Side-chain swaps in a nanobody against a Roadblock/LAMTOR2 domain protein

The target is a Roadblock/LAMTOR2 domain-containing protein from Pezizales.

Target sequence: MSESSAPSITTHFSSLAPSPLAAHISDSTGHAILSTSESSRQTASLQQLSHAYLSAHDTATRMGLGMPLRVTIQTAKGTVAIQTGDAESGEMVVGTVVAPEGMMAEARVASWGVEECAKRVAKVMAEGRR

Starting nanobody (VHH), numbered sequentially along the chain: QVQLVESGGGLVQAGGSLRLSCAASGFTFSKYTVYWYRQAPGKEREWVAAINSKSSLTEYADSVKGRFTISRDNAKNTVYLQMNSLKPEDTAVYYCYVDGGDSYWGQGTQVTVSA

Every structure and binding effect described here is computed, not measured.

The first candidate is A50W in CDR2, and it lowers predicted binding sharply. The binder's Ala50 rests its methyl group against the target's Val109, whereas with tryptophan there the nanobody has no reliable placement on the target. The likely reason is that a large indole ring cannot fit where the surfaces already meet. The starting design stays as the parent sequence.

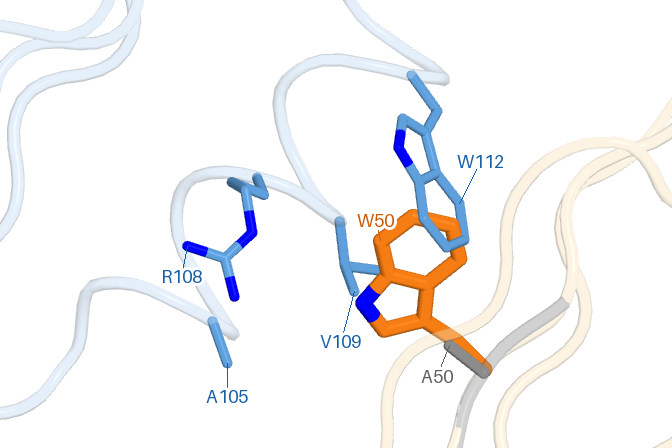
A50W laid onto the earlier pose by target Ala105, Arg108, Val109 and Trp112, with the old side chain gray, the new one orange and target residues blue. Each close-up shows one of several predicted models, with close polar atoms joined by dashes; the text follows the consensus of the predictions, so the two can differ.

With G101D in CDR3, the expected affinity trails far behind that of the parent sequence. Gly101 only grazes the target's Ser15, yet the aspartate version yields no trustworthy complex. Glycine takes little room and allows unusual backbone angles, and the loop may depend on either property.

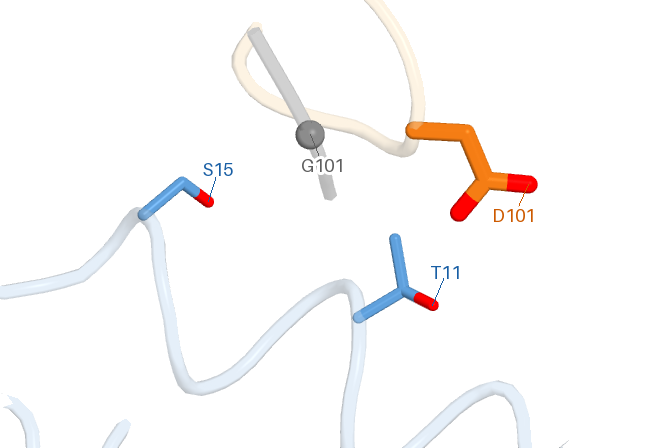
G101D with target Thr11 and Ser15.

Putting D102S, also in CDR3, into the parent sequence loosens its modelled grip on the target. Neither side chain keeps a contact with the target, but the nanobody moves. Its Tyr32 leaves target Pro7 and His12, and its Asp99 trades packing on target Leu16 for a hydrogen bond to Ser15. Direct contacts don't explain this, though Asp102 may help shape the loop.

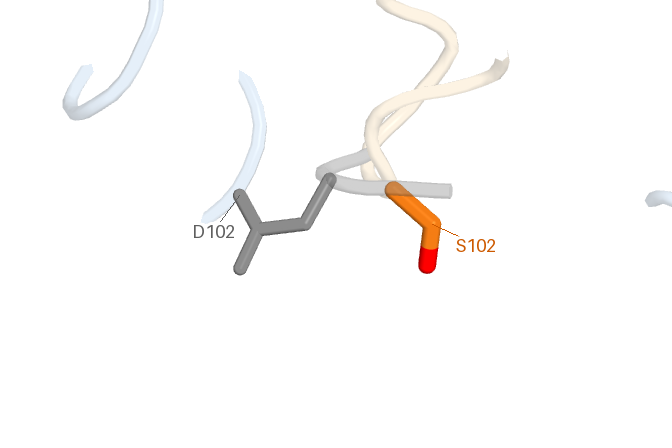
D102S with the old binder laid onto the new pose and no target residue close enough to draw.

For L57E in CDR2, the predicted outcome is a gain of affinity. Leu57 simply leans on the target's Trp112. Glutamate keeps that contact, lies along target Arg108, and forms salt bridges with target Arg70 and Arg108. Next door, binder Thr58 gains a backbone hydrogen bond to Arg108, although binder Trp47 comes off target Val109. Glutamate probably suits this spot because its methylenes can cover the tryptophan while its carboxylate reaches the positive charges beside it. L57E becomes part of the parent sequence.

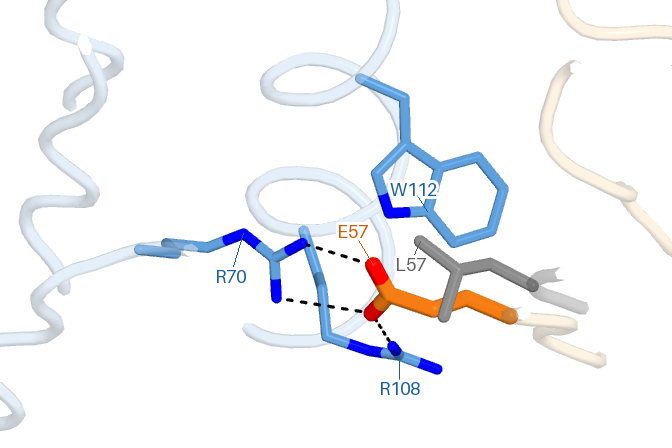
L57E with target Arg70, Arg108 and Trp112.

Compared with this new parent sequence, F27E in CDR1 is computed to be worse. Phe27 touches the target's Met1, while glutamate finds no lasting partner. The nanobody repositions, losing its Tyr32 contacts and the Thr58 hydrogen bond. A new salt bridge from binder Lys54 to target Glu116 apparently cannot make up the difference.

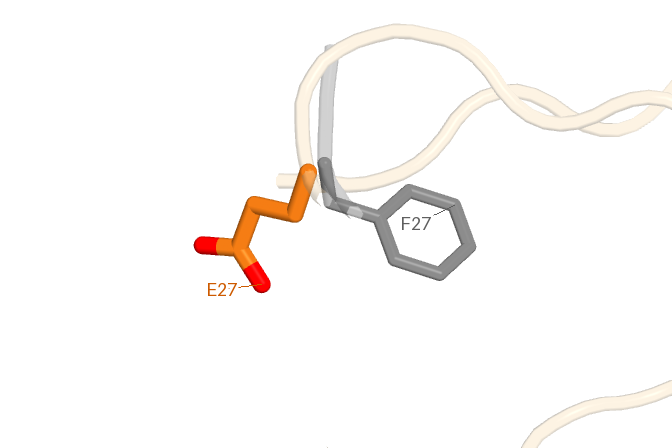
F27E with the old binder overlaid on the new pose and no target residue in drawing range.

Between A50D and the parent sequence, the predicted advantage goes to the parent by a wide margin. Alanine's contact with target Val109 gives way to a complex that cannot be modelled with confidence. Burying a carboxylate against valine would strip away its water without supplying a partner. Taken with A50W, this suggests a site suited to something both small and nonpolar.

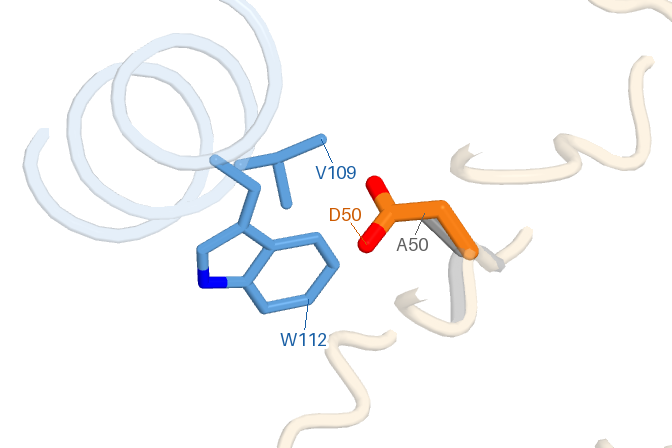
A50D laid onto the earlier pose, with target Val109 and Trp112.

In the next candidate, Y32K in CDR1 lowers predicted binding. Tyr32 lies against the target's Pro7 and His12, and both of those rings are natural partners for an aromatic face. Lysine holds on to neither, and as the pose changes, binder Asp99 also leaves target Leu16. A flexible, charged chain seems a poor substitute for that flat surface.

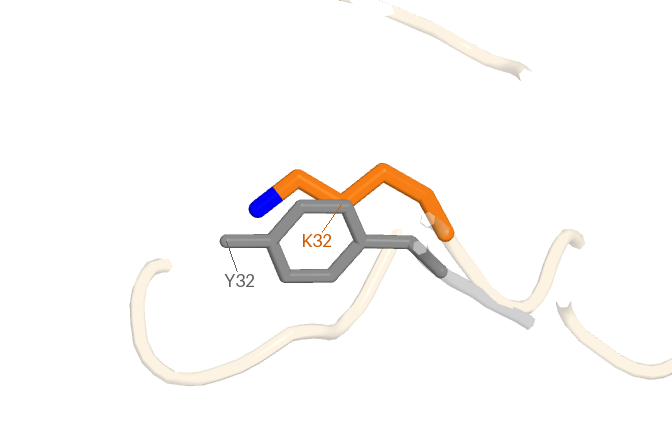
Y32K with the old binder placed on the new pose and no target residue near enough to show.

The affinity computed for N52L in CDR2 falls far short of the parent sequence's. Asn52 sits against target Trp112, so a greasier residue might look attractive, but leucine leaves the binding mode unresolved. Perhaps the flat amide fits where a branched hydrocarbon cannot, or its polar groups help organize the loop.

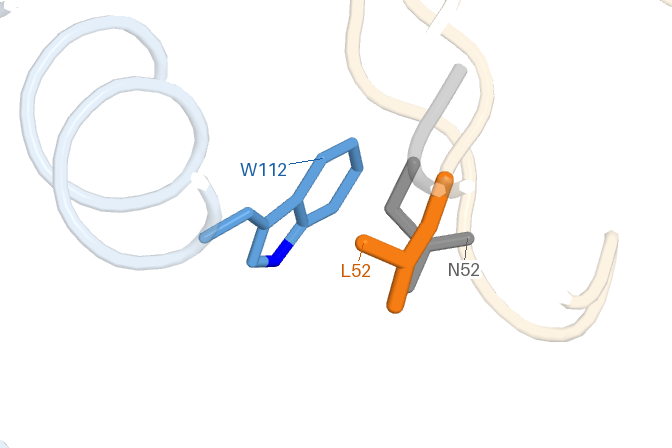
N52L with target Trp112.

Grafting E59W onto CDR2 of the parent sequence greatly weakens its predicted hold. Glu59 forms a salt bridge with target Arg108 while nestling against Ala105, Val109 and Trp112 on the same helix. With tryptophan, no dependable docking emerges. The swap removes a charge pair and adds bulk to a well-filled spot, and either could be responsible.

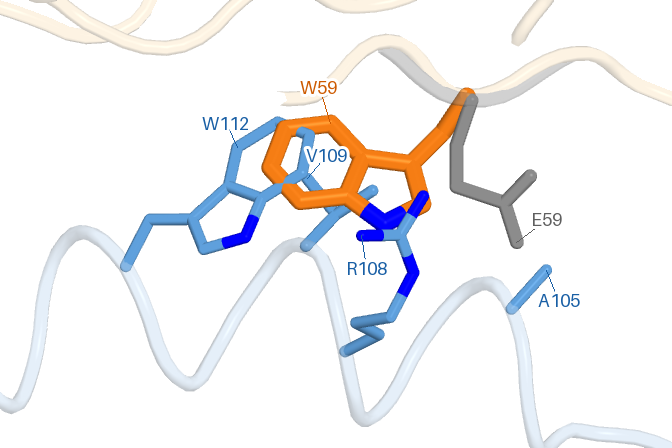
E59W laid onto the earlier pose, with target Ala105, Arg108, Val109 and Trp112.

For T33M in CDR1, the prediction is a loss of affinity. Threonine and methionine both contact target Trp112, but the nanobody sits differently with methionine. Its Phe27 and Tyr32 let go of the target's N-terminal region, even as its Trp47 regains target Val109. The longer side chain may keep its local contact at the expense of the fit elsewhere.

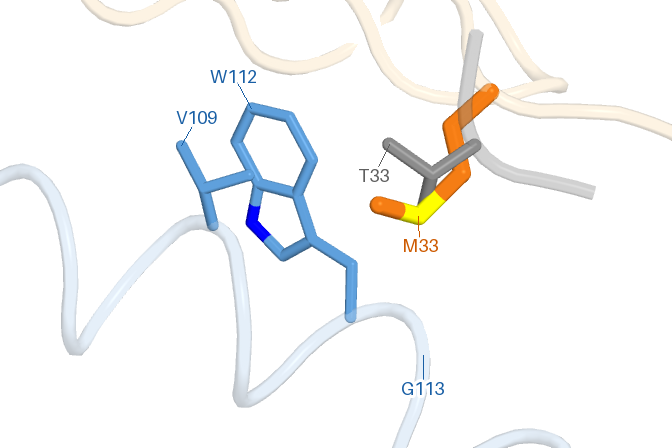
T33M with target Val109, Trp112 and Gly113.

Set against the parent sequence, S53G in CDR2 comes out worse in the prediction. Ser53 only brushes target Glu116, and glycine makes no consistent contact. The pose changes, and the binder's Tyr32 packing and Thr58 hydrogen bond disappear. So faint an original contact hardly explains this, but glycine may make the loop too flexible.

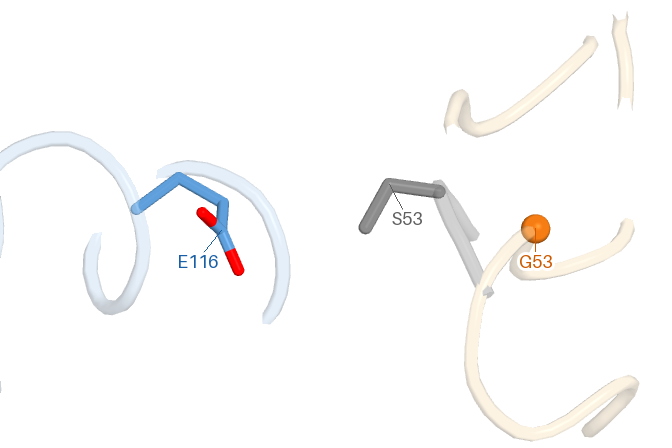
S53G with target Glu116.

Comparing E57V with the parent sequence, modelled binding strongly favors the parent. Valine cannot replace the salt bridges from Glu57 to target Arg70 and Arg108, and this candidate finds no convincing position on the target. Charge is probably only part of it, since the original leucine docks without those bridges. Valine is also shorter and branches next to the backbone, so it may reach target Trp112 poorly.

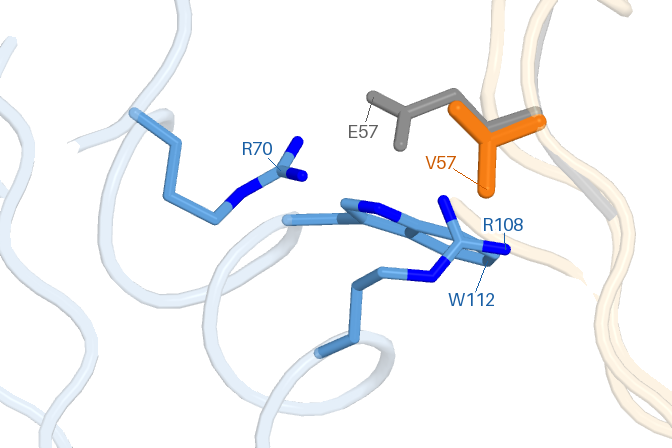
E57V laid onto the earlier pose, with target Arg70, Arg108 and Trp112.

Over in CDR3, G100E lowers predicted binding a great deal. Gly100 skims the target's Pro7, Thr11, His12 and Ser15, whereas glutamate ends up just within reach of target Arg120. In the altered pose, binder Thr33 gains hydrogen bonds to target Glu116, but binder Phe27 and Tyr32 lose their packing. There is probably too little room for a long, charged side chain here.

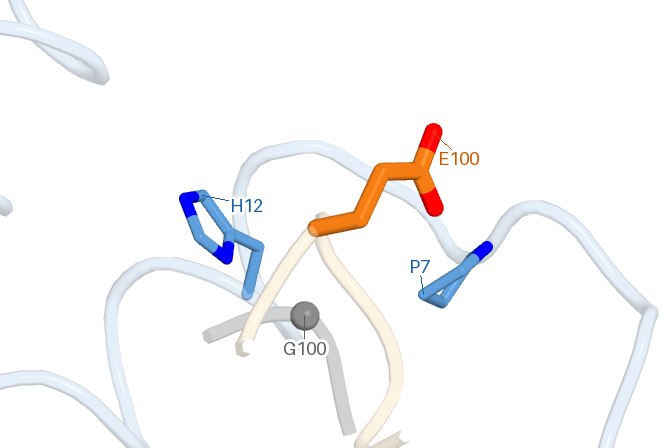
G100E with the old binder laid onto the new pose, beside target Pro7 and His12.

The expected affinity with Y104W, at the end of CDR3, is below that of the parent sequence. In the parent, Tyr104 lightly touches target Ser5 and Pro7. Tryptophan keeps no stable contact, and the nanobody shifts so that its Phe27 and Tyr32 disengage too. The larger ring may not fit beside this stretch of the target.

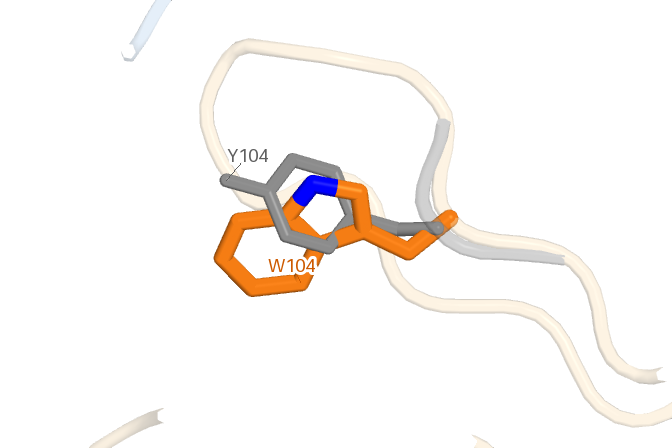
Y104W with the old binder overlaid on the new pose and no target residue close enough to appear.

Introducing Y32I into the parent sequence loosens its computed grip. Isoleucine does not keep tyrosine's contacts with target Pro7 and His12, and the displaced binder loses the Thr58 hydrogen bond to target Arg108. Since both a charged and a hydrophobic replacement fall short, the shape of the ring probably matters.

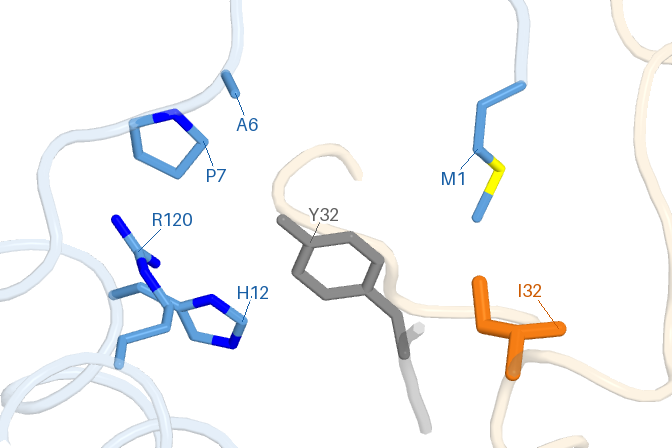
Y32I with target Met1, Ala6, Pro7, His12 and Arg120.

For D99N in CDR3, the predicted result is higher affinity. In the parent sequence, Asp99 rests against target Leu16. Asparagine keeps that contact, settles against target Ser15, and hydrogen bonds to both its side chain and its backbone. An amide can donate a hydrogen bond to a backbone carbonyl, which a carboxylate cannot, and that plausibly explains the gain. Further off, binder Thr33 and Ser53 pick up hydrogen bonds to target Glu116, while Thr33 leaves target Trp112 and binder Phe27 leaves target Met1. D99N joins L57E in the parent sequence.

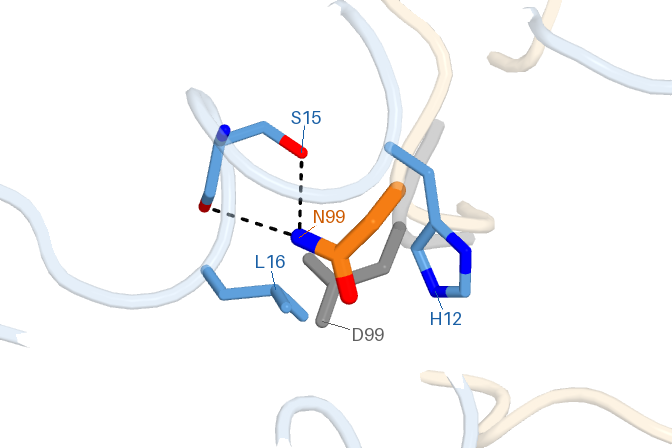
D99N with target His12, Ser15 and Leu16.

Relative to that updated parent sequence, G101P is predicted to be far worse. Gly101 makes only glancing contact with target Thr11, and proline adds equally faint ones with target Ser8, His12 and Arg120. Some packing is gained elsewhere, but binder Gly26 loses its hydrogen bond to target Ser5, and binder Ser53 loses those to target Glu116. With aspartate also faring badly here, the loop seems to need glycine's small size or backbone freedom. The swap is dropped.

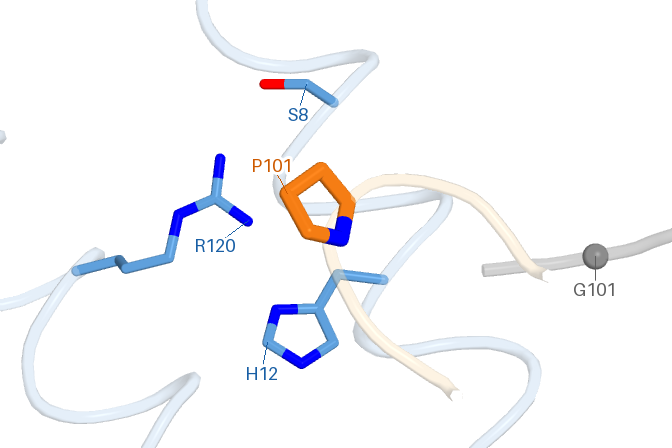
G101P with the old binder laid onto the new pose, near target Ser8, His12 and Arg120.

The best design overall carries L57E and D99N. It is predicted to bind far better than the starting nanobody, and its interface is modelled with confidence.

Final sequence: QVQLVESGGGLVQAGGSLRLSCAASGFTFSKYTVYWYRQAPGKEREWVAAINSKSSETEYADSVKGRFTISRDNAKNTVYLQMNSLKPEDTAVYYCYVNGGDSYWGQGTQVTVSA

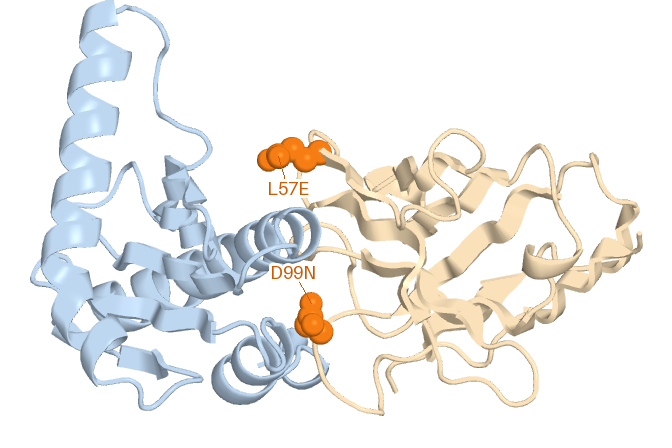
The whole final complex, with the target pale blue, the binder pale orange and the L57E and D99N side chains as orange spheres.

On this target, the predictions favor glutamates at binder positions 57 and 59, long enough to lie against target Trp112 while pairing with Arg108 and, from position 57, Arg70. Around them, the binder's Tyr35, Trp47 and small Ala50 cover target Val109, and its compact Asn52 meets Trp112. The target's polar groups appear to want short hydrogen-bond donors from the binder: Asn99 for Ser15, and Thr33 and Ser53 for Glu116. Its N-terminal region favors the binder's aromatic rings, with Tyr32 on target Pro7 and His12, and Phe27 and Tyr104 sharing that proline.

The predictions argue against bulk or charge at binder position 50, against hydrophobic replacements like those tried at 33, 52, 57 and 59, and against removing the rings at 27 and 32 or enlarging the one at 104. They also favor keeping the binder's Ser53, Gly100, Gly101 and Asp102, where swaps cost predicted binding even when the residue replaced hardly touches the target, if at all.